# Mutating a minibinder against a Vibrio CBS domain-containing protein

The target is a CBS domain-containing protein from Vibrio.

Target sequence: MVMYNTSLAMGNRLPAAHSIQTEMDNNFICVGASLSVEAVIAILRSSSLTDKRLNLIFISGDAGEYLGFVYLSKVVVSQMNIIMKDIMHKSDIAISALMDKVQARKLLLDSHLPMIPIIDTRNRVIGAYSI

Starting binder sequence: SISLSDLVNSDFESDIFYLLVRIREKKGEKFGLTDEEVEKAVDKLAKAFGIDASDEETKKILRDLLKSGSPESIEKFRELVEKNQ

This is the structural model for those sequences.
């Protein structure tokens, strides 16, 4: 597998050979905390969701900062007018884009979550990590 | 696009949640699972939500959800899920 060194977050740094960036993917959905269940269901219906096979979605604030997550199981049972902020699990469990792969794997396993977000220096979700 | 039958018959556990998405926002789609597919979906829903569906009252709630997707059926399902959580 050809590994790439993304300098987007690192500027002129040496390649981070052990960083989580080589194992992150884009198989995630992140939505704003003010969105209703109805809006999220419409998003889930409108995309190729079976290709993603997600169990949870990430929730962000107005500046795109990671706030937590909601299980799809919770979304699909909730009343249409409820908003993500009111049903999300608040969480700051996230992997820095520069985090060591071994540390990142331990964090995921210790979290007991099927996936956790990878965040940039502005706390914005840029990827996901799952095993 | 993937059919309701394909979602019921999928090997992926998460596809049952996408079946519920389709039930809750049909967009004019005709709901047409066979009786056999409904029973399979009942079993998958029970597993996914940790519901003991051995009794007929619980199975009826799950069947009503799968057949109608009405606001009442959604609410009864939600109550069932919360009771088991």
């Amino acid at each position: 597998m050809v590994m790439y060194n993304t300098s987007l977050a690192m500027g002129n740094r040496l390649p981070a050979a052990h960083s989580i960036q080589t194992e992150m993917d884009n198989n995630f959905i992140c939505v704003g905390a003010s969105l209703s269940v109805e809006a999220v269901i419409a998003i889930l219906r409108s995309s190729s969701l079976t290709d993603k096979r997600l169990n949870l979605i990430f929730i962000s604030g107005d500046a795109g900062e990671y706030l937590g997550f909601v299980y799809l199981s919770k979304v699909v049972v909730s009343q249409m007018n409820i908003i993500m902020k009111d049903i999300m699990h608040k969480s700051d469990i996230a992997i820095s884009a520069l985090m060591d792969k071994v540390q990142a794997r331990k964090l995921l396993l210790d979290s007991h979550l099927p996936m956790i977000p990878i965040i940039d220096t502005r706390n914005r979700v840029i990827g996901a990590y799952s095993i | 696009s993937i059919s309701l039958s394909d979602l019921v018959n999928s090997d992926f556990e998460s596809d049952i949640f996408y079946l519920l998405v389709r039930i809750r926002e049909k967009k004019g789609e005709k709901f047409g699972l066979t009786d056999e597919e409904v029973e399979k979906a009942v079993d998958k829903l029970a597993k996914a939500f940790g519901i003991d569906a051995s009794d007929e009252e619980t199975k009826k709630i799950l069947r009503d959800l799968l057949k109608s997707g009405s606001p009442e059926s959604i609410e009864k399902f939600r109550e069932l899920v919360e009771k088991n959580q």

All structures and effects on binding described here are computed predictions, not measurements.

## Trial 1

Arg24, in the binder's second helix, lies against target Ile41, Val76 and Met80 and hydrogen-bonds to the backbone of Val76 and Ser78. Is Arg24Asp predicted to be deleterious to binding?

Yes, and the starting design remains the parent. Asp24 forms a salt bridge with target Arg45 but gives up the old contacts. A short, charged side chain probably cannot cover the hydrophobic patch that arginine's long stem reaches.

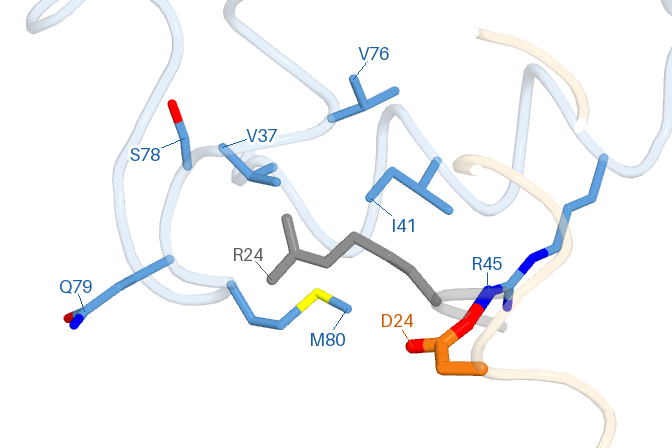
Arg24Asp near target Ile41, Arg45, Val76 and Met80, with the old side chain gray, the new one orange and target residues blue. Only one of the repeated predictions is pictured each time, with dashes for its possible hydrogen bonds; the text counts only contacts that most of the models share.

## Trial 2

Binder Phe12 and Asp15 both touch target Arg53, Asp15 through a salt bridge. Ile2 grazes target Thr50, and Lys27 has no stable contact. How should Ile2Thr, Phe12Leu, Asp15Asn and Lys27Gln together compare with the parent?

The variant is predicted to underperform badly, with no reliable placement on the target. Removing the charge that pairs with Arg53 may contribute, but no mutation is tested alone.

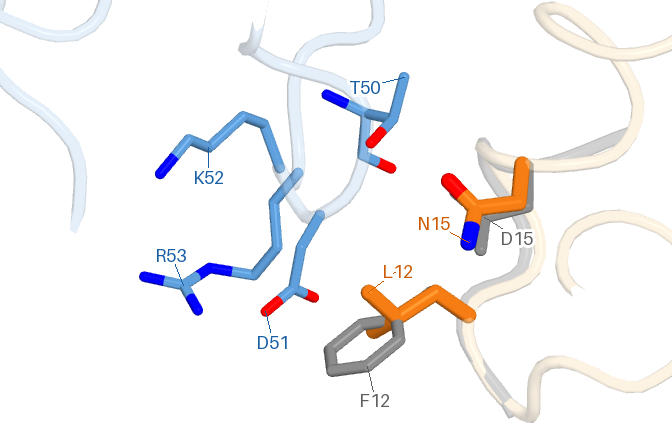
Phe12Leu and Asp15Asn near target Asp51, Lys52 and Arg53.

## Trial 3

The mutations are Asp15Leu, Arg24Glu, Lys26Glu and Glu75Asn. Asp15 pairs with target Arg53, Arg24 covers the Ile41 patch, Lys26 has no lasting contact, and Glu75 brushes target Gln79. Is tighter or looser binding expected?

Much looser, and the binding geometry becomes uncertain. Losing the salt bridge and putting an acid beside a hydrophobic patch are both plausible causes.

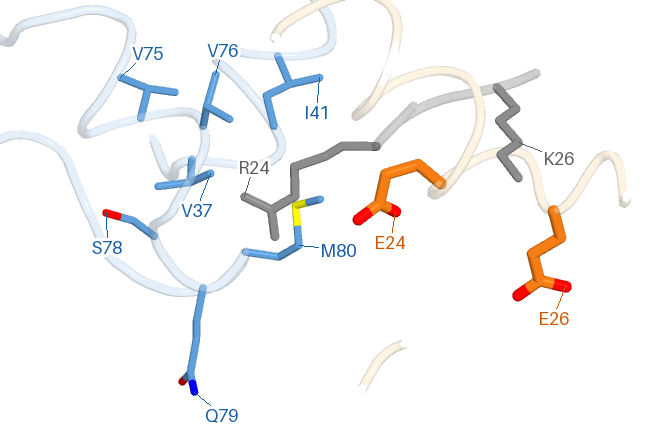
Arg24Glu and Lys26Glu near target Ile41, Val76 and Met80.

## Trial 4

Binder Leu20 rests on target Val76 and Phe77 on target Val77, while Glu29 and Glu82 make no steady contact. How do Leu20Lys, Glu29Gln, Phe77Leu and Glu82Asp affect the predicted thermodynamic favourability of binding?

It falls steeply, and no dependable complex emerges. The valines may tolerate neither a charged neighbour nor a smaller one, though the effects cannot be separated.

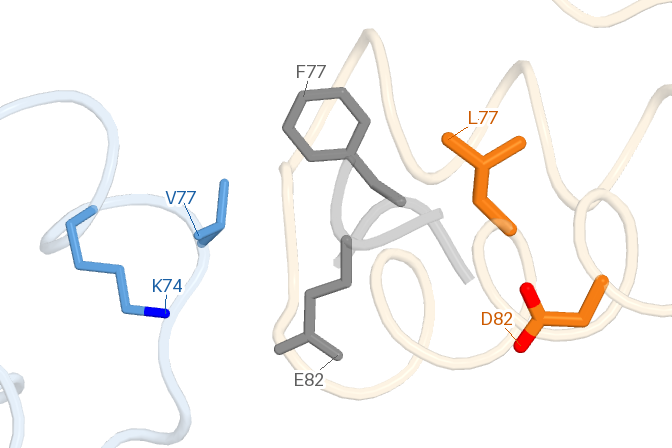
Phe77Leu and Glu82Asp, laid onto the parent's pose, near target Lys74 and Val77.

## Trial 5

Binder Arg24 offers both nonpolar contact with target Ile41, Val76 and Met80 and hydrogen bonds to the target backbone. Is Arg24Leu expected to harm binding?

No; it is predicted to be advantageous, and this variant becomes the parent. Leu24 keeps the nonpolar contacts without the hydrogen bonds, and binder Arg78 gains a bond to the backbone of target Ser78. Taken with Arg24Asp, this suggests that hydrophobic cover is what matters here.

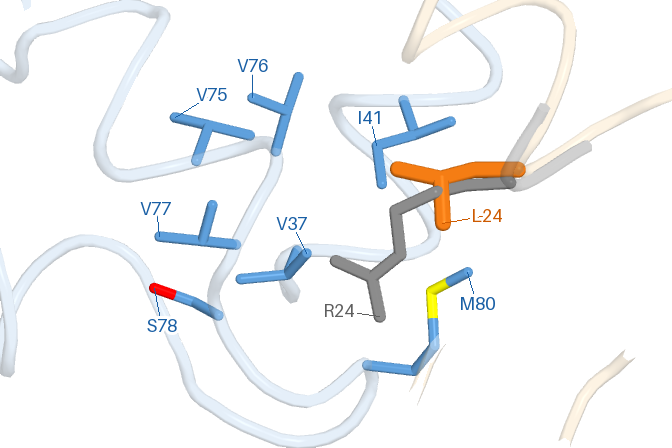
Arg24Leu near target Ile41, Val76 and Met80.

## Trial 6

Phe49, in the binder's third helix, sits against target Ser73 and Val77. How is Phe49Leu likely to fare against the parent?

It probably performs far worse, as the binder no longer docks convincingly. Leucine is also hydrophobic, so the ring's size or flat shape seems to matter.

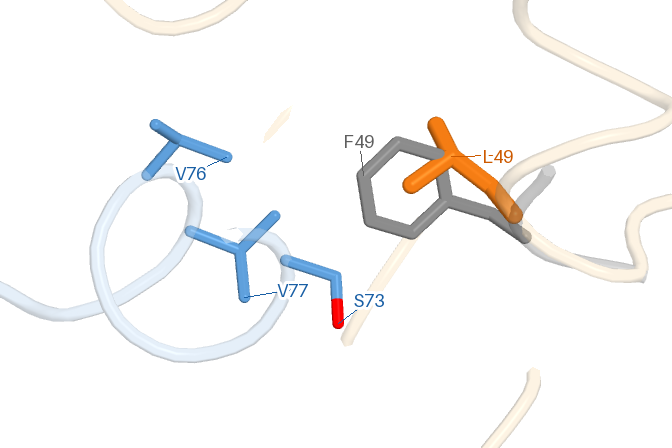
Phe49Leu, laid onto the parent's pose, near target Ser73, Val76 and Val77.

## Trial 7

In the current parent, loop residue Lys26 hydrogen-bonds through its backbone to target Arg45. Is binding modelled as tighter or looser after Lys26Asn?

Much looser. Asn26 loses the bond and only skims Arg45. Asparagine has the same backbone groups, so the loop may have shifted, but the contacts do not explain so large a drop.

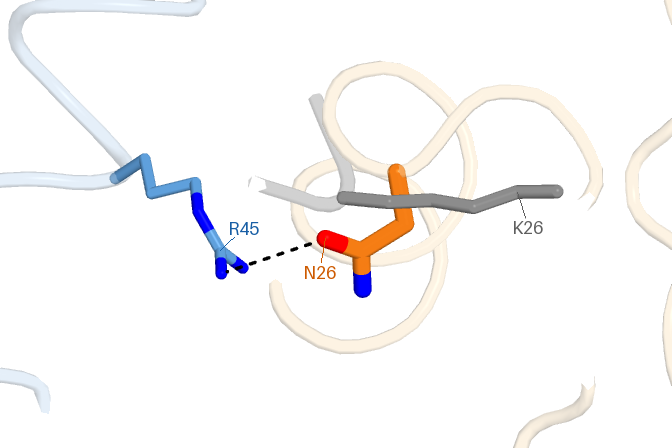
Lys26Asn near target Arg45.

## Trial 8

Binder Leu20 and Leu24 share target Val76, with Leu24 also reaching Ile41 and Met80. Phe49 and Phe77 share target Val77. What do Leu20His, Leu24Phe, Phe49Trp and Phe77Met do to the computed favourability of binding?

It drops sharply, leaving no trustworthy pose. Reshaping so much of the hydrophobic face may spoil its fit, but no single mutation can be blamed.

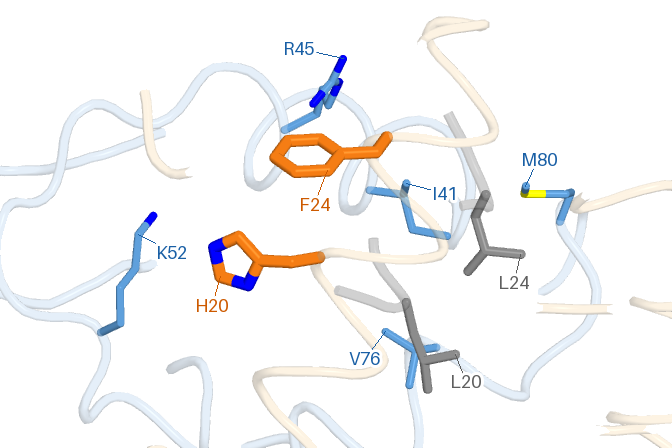
Leu24Phe and Leu20His, laid onto the parent's pose, near target Ile41, Arg45, Val76 and Met80.

## Trial 9

Val81, in the binder's fifth helix, touches target Val77. Is Val81Lys deleterious to predicted binding?

Yes, strongly. Lys81 finds no stable partner, the binder shifts on the target, and the backbone bond from binder Glu25 to target Arg45 disappears. A charge is probably unwelcome in the nonpolar cluster around Val77.

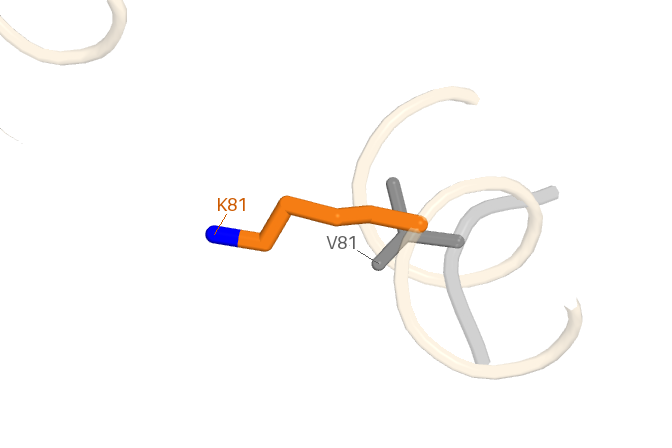
Val81Lys, with the parent laid onto the variant's pose and no target residue close enough to draw.

## Trial 10

Binder Arg22 lies against target Arg45, bringing two positive charges together. How should Arg22Leu compare with the parent?

It is predicted to do far worse. Leu22 touches target Arg45 and Leu49, but binder Glu25 loses its contact with target Ala42 and its backbone bond to Arg45, and binder Glu29 loses its salt bridge to Arg45. Arg22 may help organise this polar network, outweighing any repulsion.

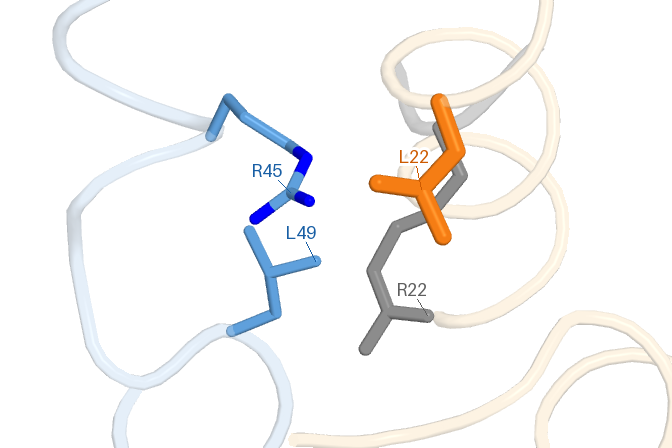
Arg22Leu near target Arg45 and Leu49.

## Trial 11

The mutations are Phe12Asp, Ser14Asn, Tyr18Trp and Glu25Ala. On the target, Phe12 touches Arg53, Ser14 touches Asn55, Tyr18 touches Leu72, and Glu25 hydrogen-bonds to Ala42 and Arg45. Is tighter or looser binding predicted?

Tighter, and this variant becomes the parent. Asp12 and Asn14 both hydrogen-bond to the backbone of target Arg53, and Asn14 also touches Leu54 and Asn55. Trp18 spans target Leu44, Leu49 and Leu72 and bonds to the Leu54 backbone. Ala25 keeps only contact with Arg45.

The larger ring and new backbone bonds plausibly outweigh the losses at position 25, but the credit belongs to the set.

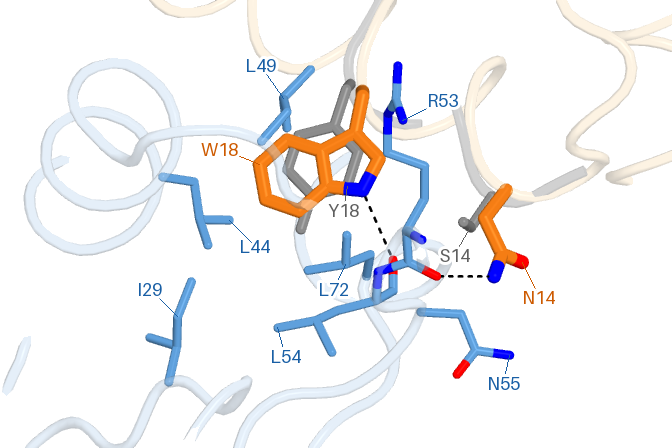
Tyr18Trp and Ser14Asn near target Leu44, Leu49, Arg53, Leu54, Asn55 and Leu72.

## Trial 12

Val21, in the binder's second helix, meets target Leu44 and Arg45. How does Val21Ala change the predicted thermodynamic favourability of binding?

It goes down. Ala21 still reaches Leu44 but not Arg45, which binder Lys26 now approaches with a like charge. Removing two methyl groups probably leaves the interface less well filled.

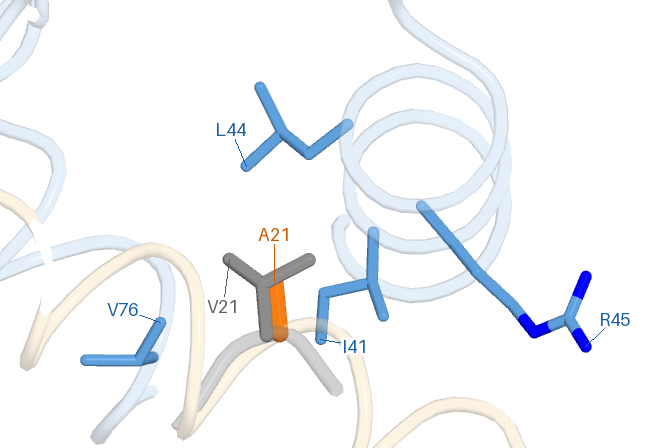
Val21Ala near target Ile41, Leu44, Arg45 and Val76.

## Trial 13

Leu7, in the binder's first helix, makes only glancing contact with target Leu49. Is Leu7Trp expected to be deleterious?

Yes, markedly so in the prediction. Trp7 leans on target Lys52, while binder Ile2 loses Leu49, Asp12 loses its bond to Arg53, and Asn14 loses Leu54. The bulky ring seems to push its neighbours away from this target loop.

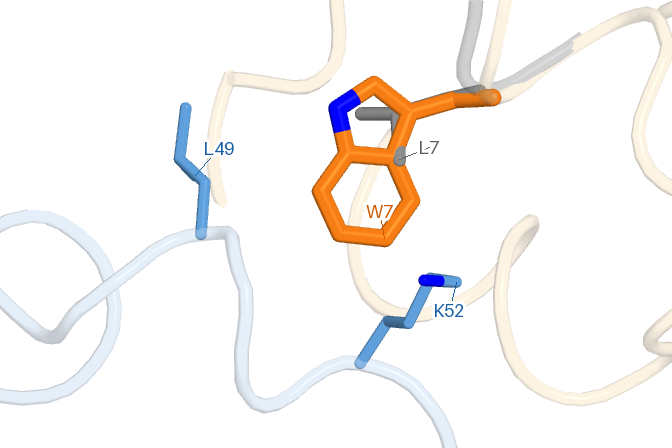
Leu7Trp near target Leu49 and Lys52.

## Trial 14

Ile2, near the binder's N-terminus, now rests on target Leu49. How does Ile2Pro measure up to the parent?

It probably matches it, and the parent is kept. Pro2 preserves the contact, and a terminal loop can presumably accommodate proline's constrained backbone.

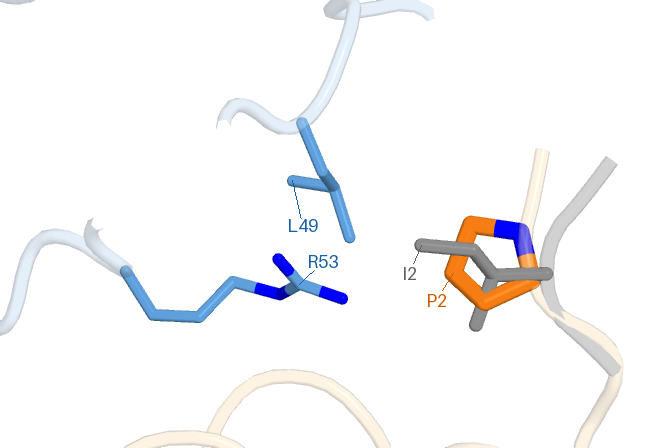
Ile2Pro near target Leu49 and Arg53.

## Trial 15

Binder Asn14 and Trp18 bond to the backbone of target Arg53 and Leu54, respectively, with Trp18 also covering Leu44, Leu49 and Leu72. Ala25 touches target Arg45, and Glu75 bonds to target Gln79. Should binding be tighter or looser after Asn14Trp, Trp18Tyr, Ala25Gly and Glu75Gln?

Much looser, by prediction. Trp14 touches only Asn55, Tyr18 meets just Arg53 and Leu72, and Gly25 and Gln75 scarcely reach the target. The bonds from positions 12, 14 and 18 to the target backbone all vanish. That loss may be the cause, though glycine could also weaken the helix.

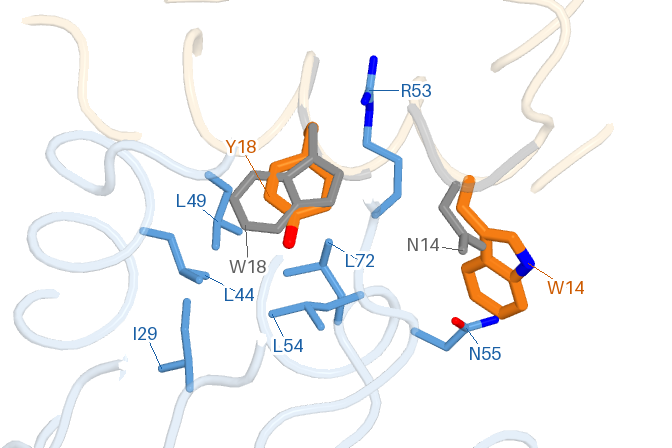
Trp18Tyr and Asn14Trp near target Leu44, Leu49, Arg53, Leu54, Asn55 and Leu72.

## Trial 16

Binder Phe49 still lies against target Ser73 and Val77. What happens to the computed favourability of binding with Phe49Ile?

It decreases. Ile49 only grazes Val77, and binder Asp12 and Asn14 lose their bonds to target Arg53. As with leucine, a smaller aliphatic side chain appears unable to replace the ring.

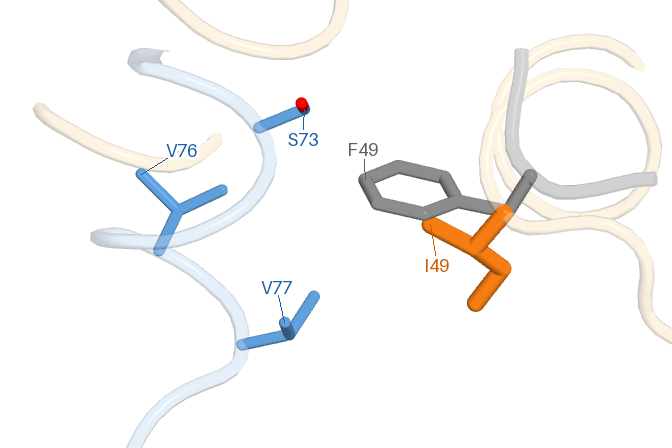
Phe49Ile near target Ser73, Val76 and Val77.

## The resulting design

The best design comes from trial 11 and is predicted to bind far better than the start, with a confidently modelled interface. It carries Phe12Asp, Ser14Asn, Tyr18Trp, Arg24Leu and Glu25Ala.

Final sequence: SISLSDLVNSDDENDIFWLLVRILAKKGEKFGLTDEEVEKAVDKLAKAFGIDASDEETKKILRDLLKSGSPESIEKFRELVEKNQ

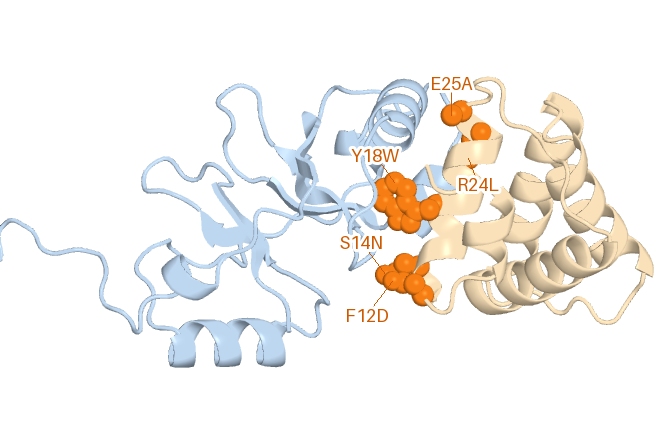
The final complex, with the target pale blue, the binder pale orange and side chains that differ from the start as orange spheres.

## What this target wants

The predictions favor a closely fitted hydrophobic face centred on the binder's second helix. Leu24 covers target Ile41, Val76 and Met80, and Val21 fills the space by Leu44 and Arg45. Binder Phe49 and Val81 meet target Val77, calling for an aromatic ring and a nonpolar side chain, respectively. Binder Phe17, Leu20 and Phe77 complete this face, although none is tested alone.

Along the target's Arg53 to Asn55 loop, the predictions favor hydrogen bonds to the backbone. Binder Asp12, Asn14 and Trp18, introduced together, supply them, with Trp18 also covering nearby leucines and Asp15 pairing with Arg53. Near target Arg45, binder Arg22 and Lys26 are best retained, and Glu29 provides a salt bridge.

The changes to avoid, on these predictions, are an acid at binder position 24, lysine at 81, smaller side chains at 21 or 49, and added bulk at 7. Position 2 accepts either isoleucine or proline.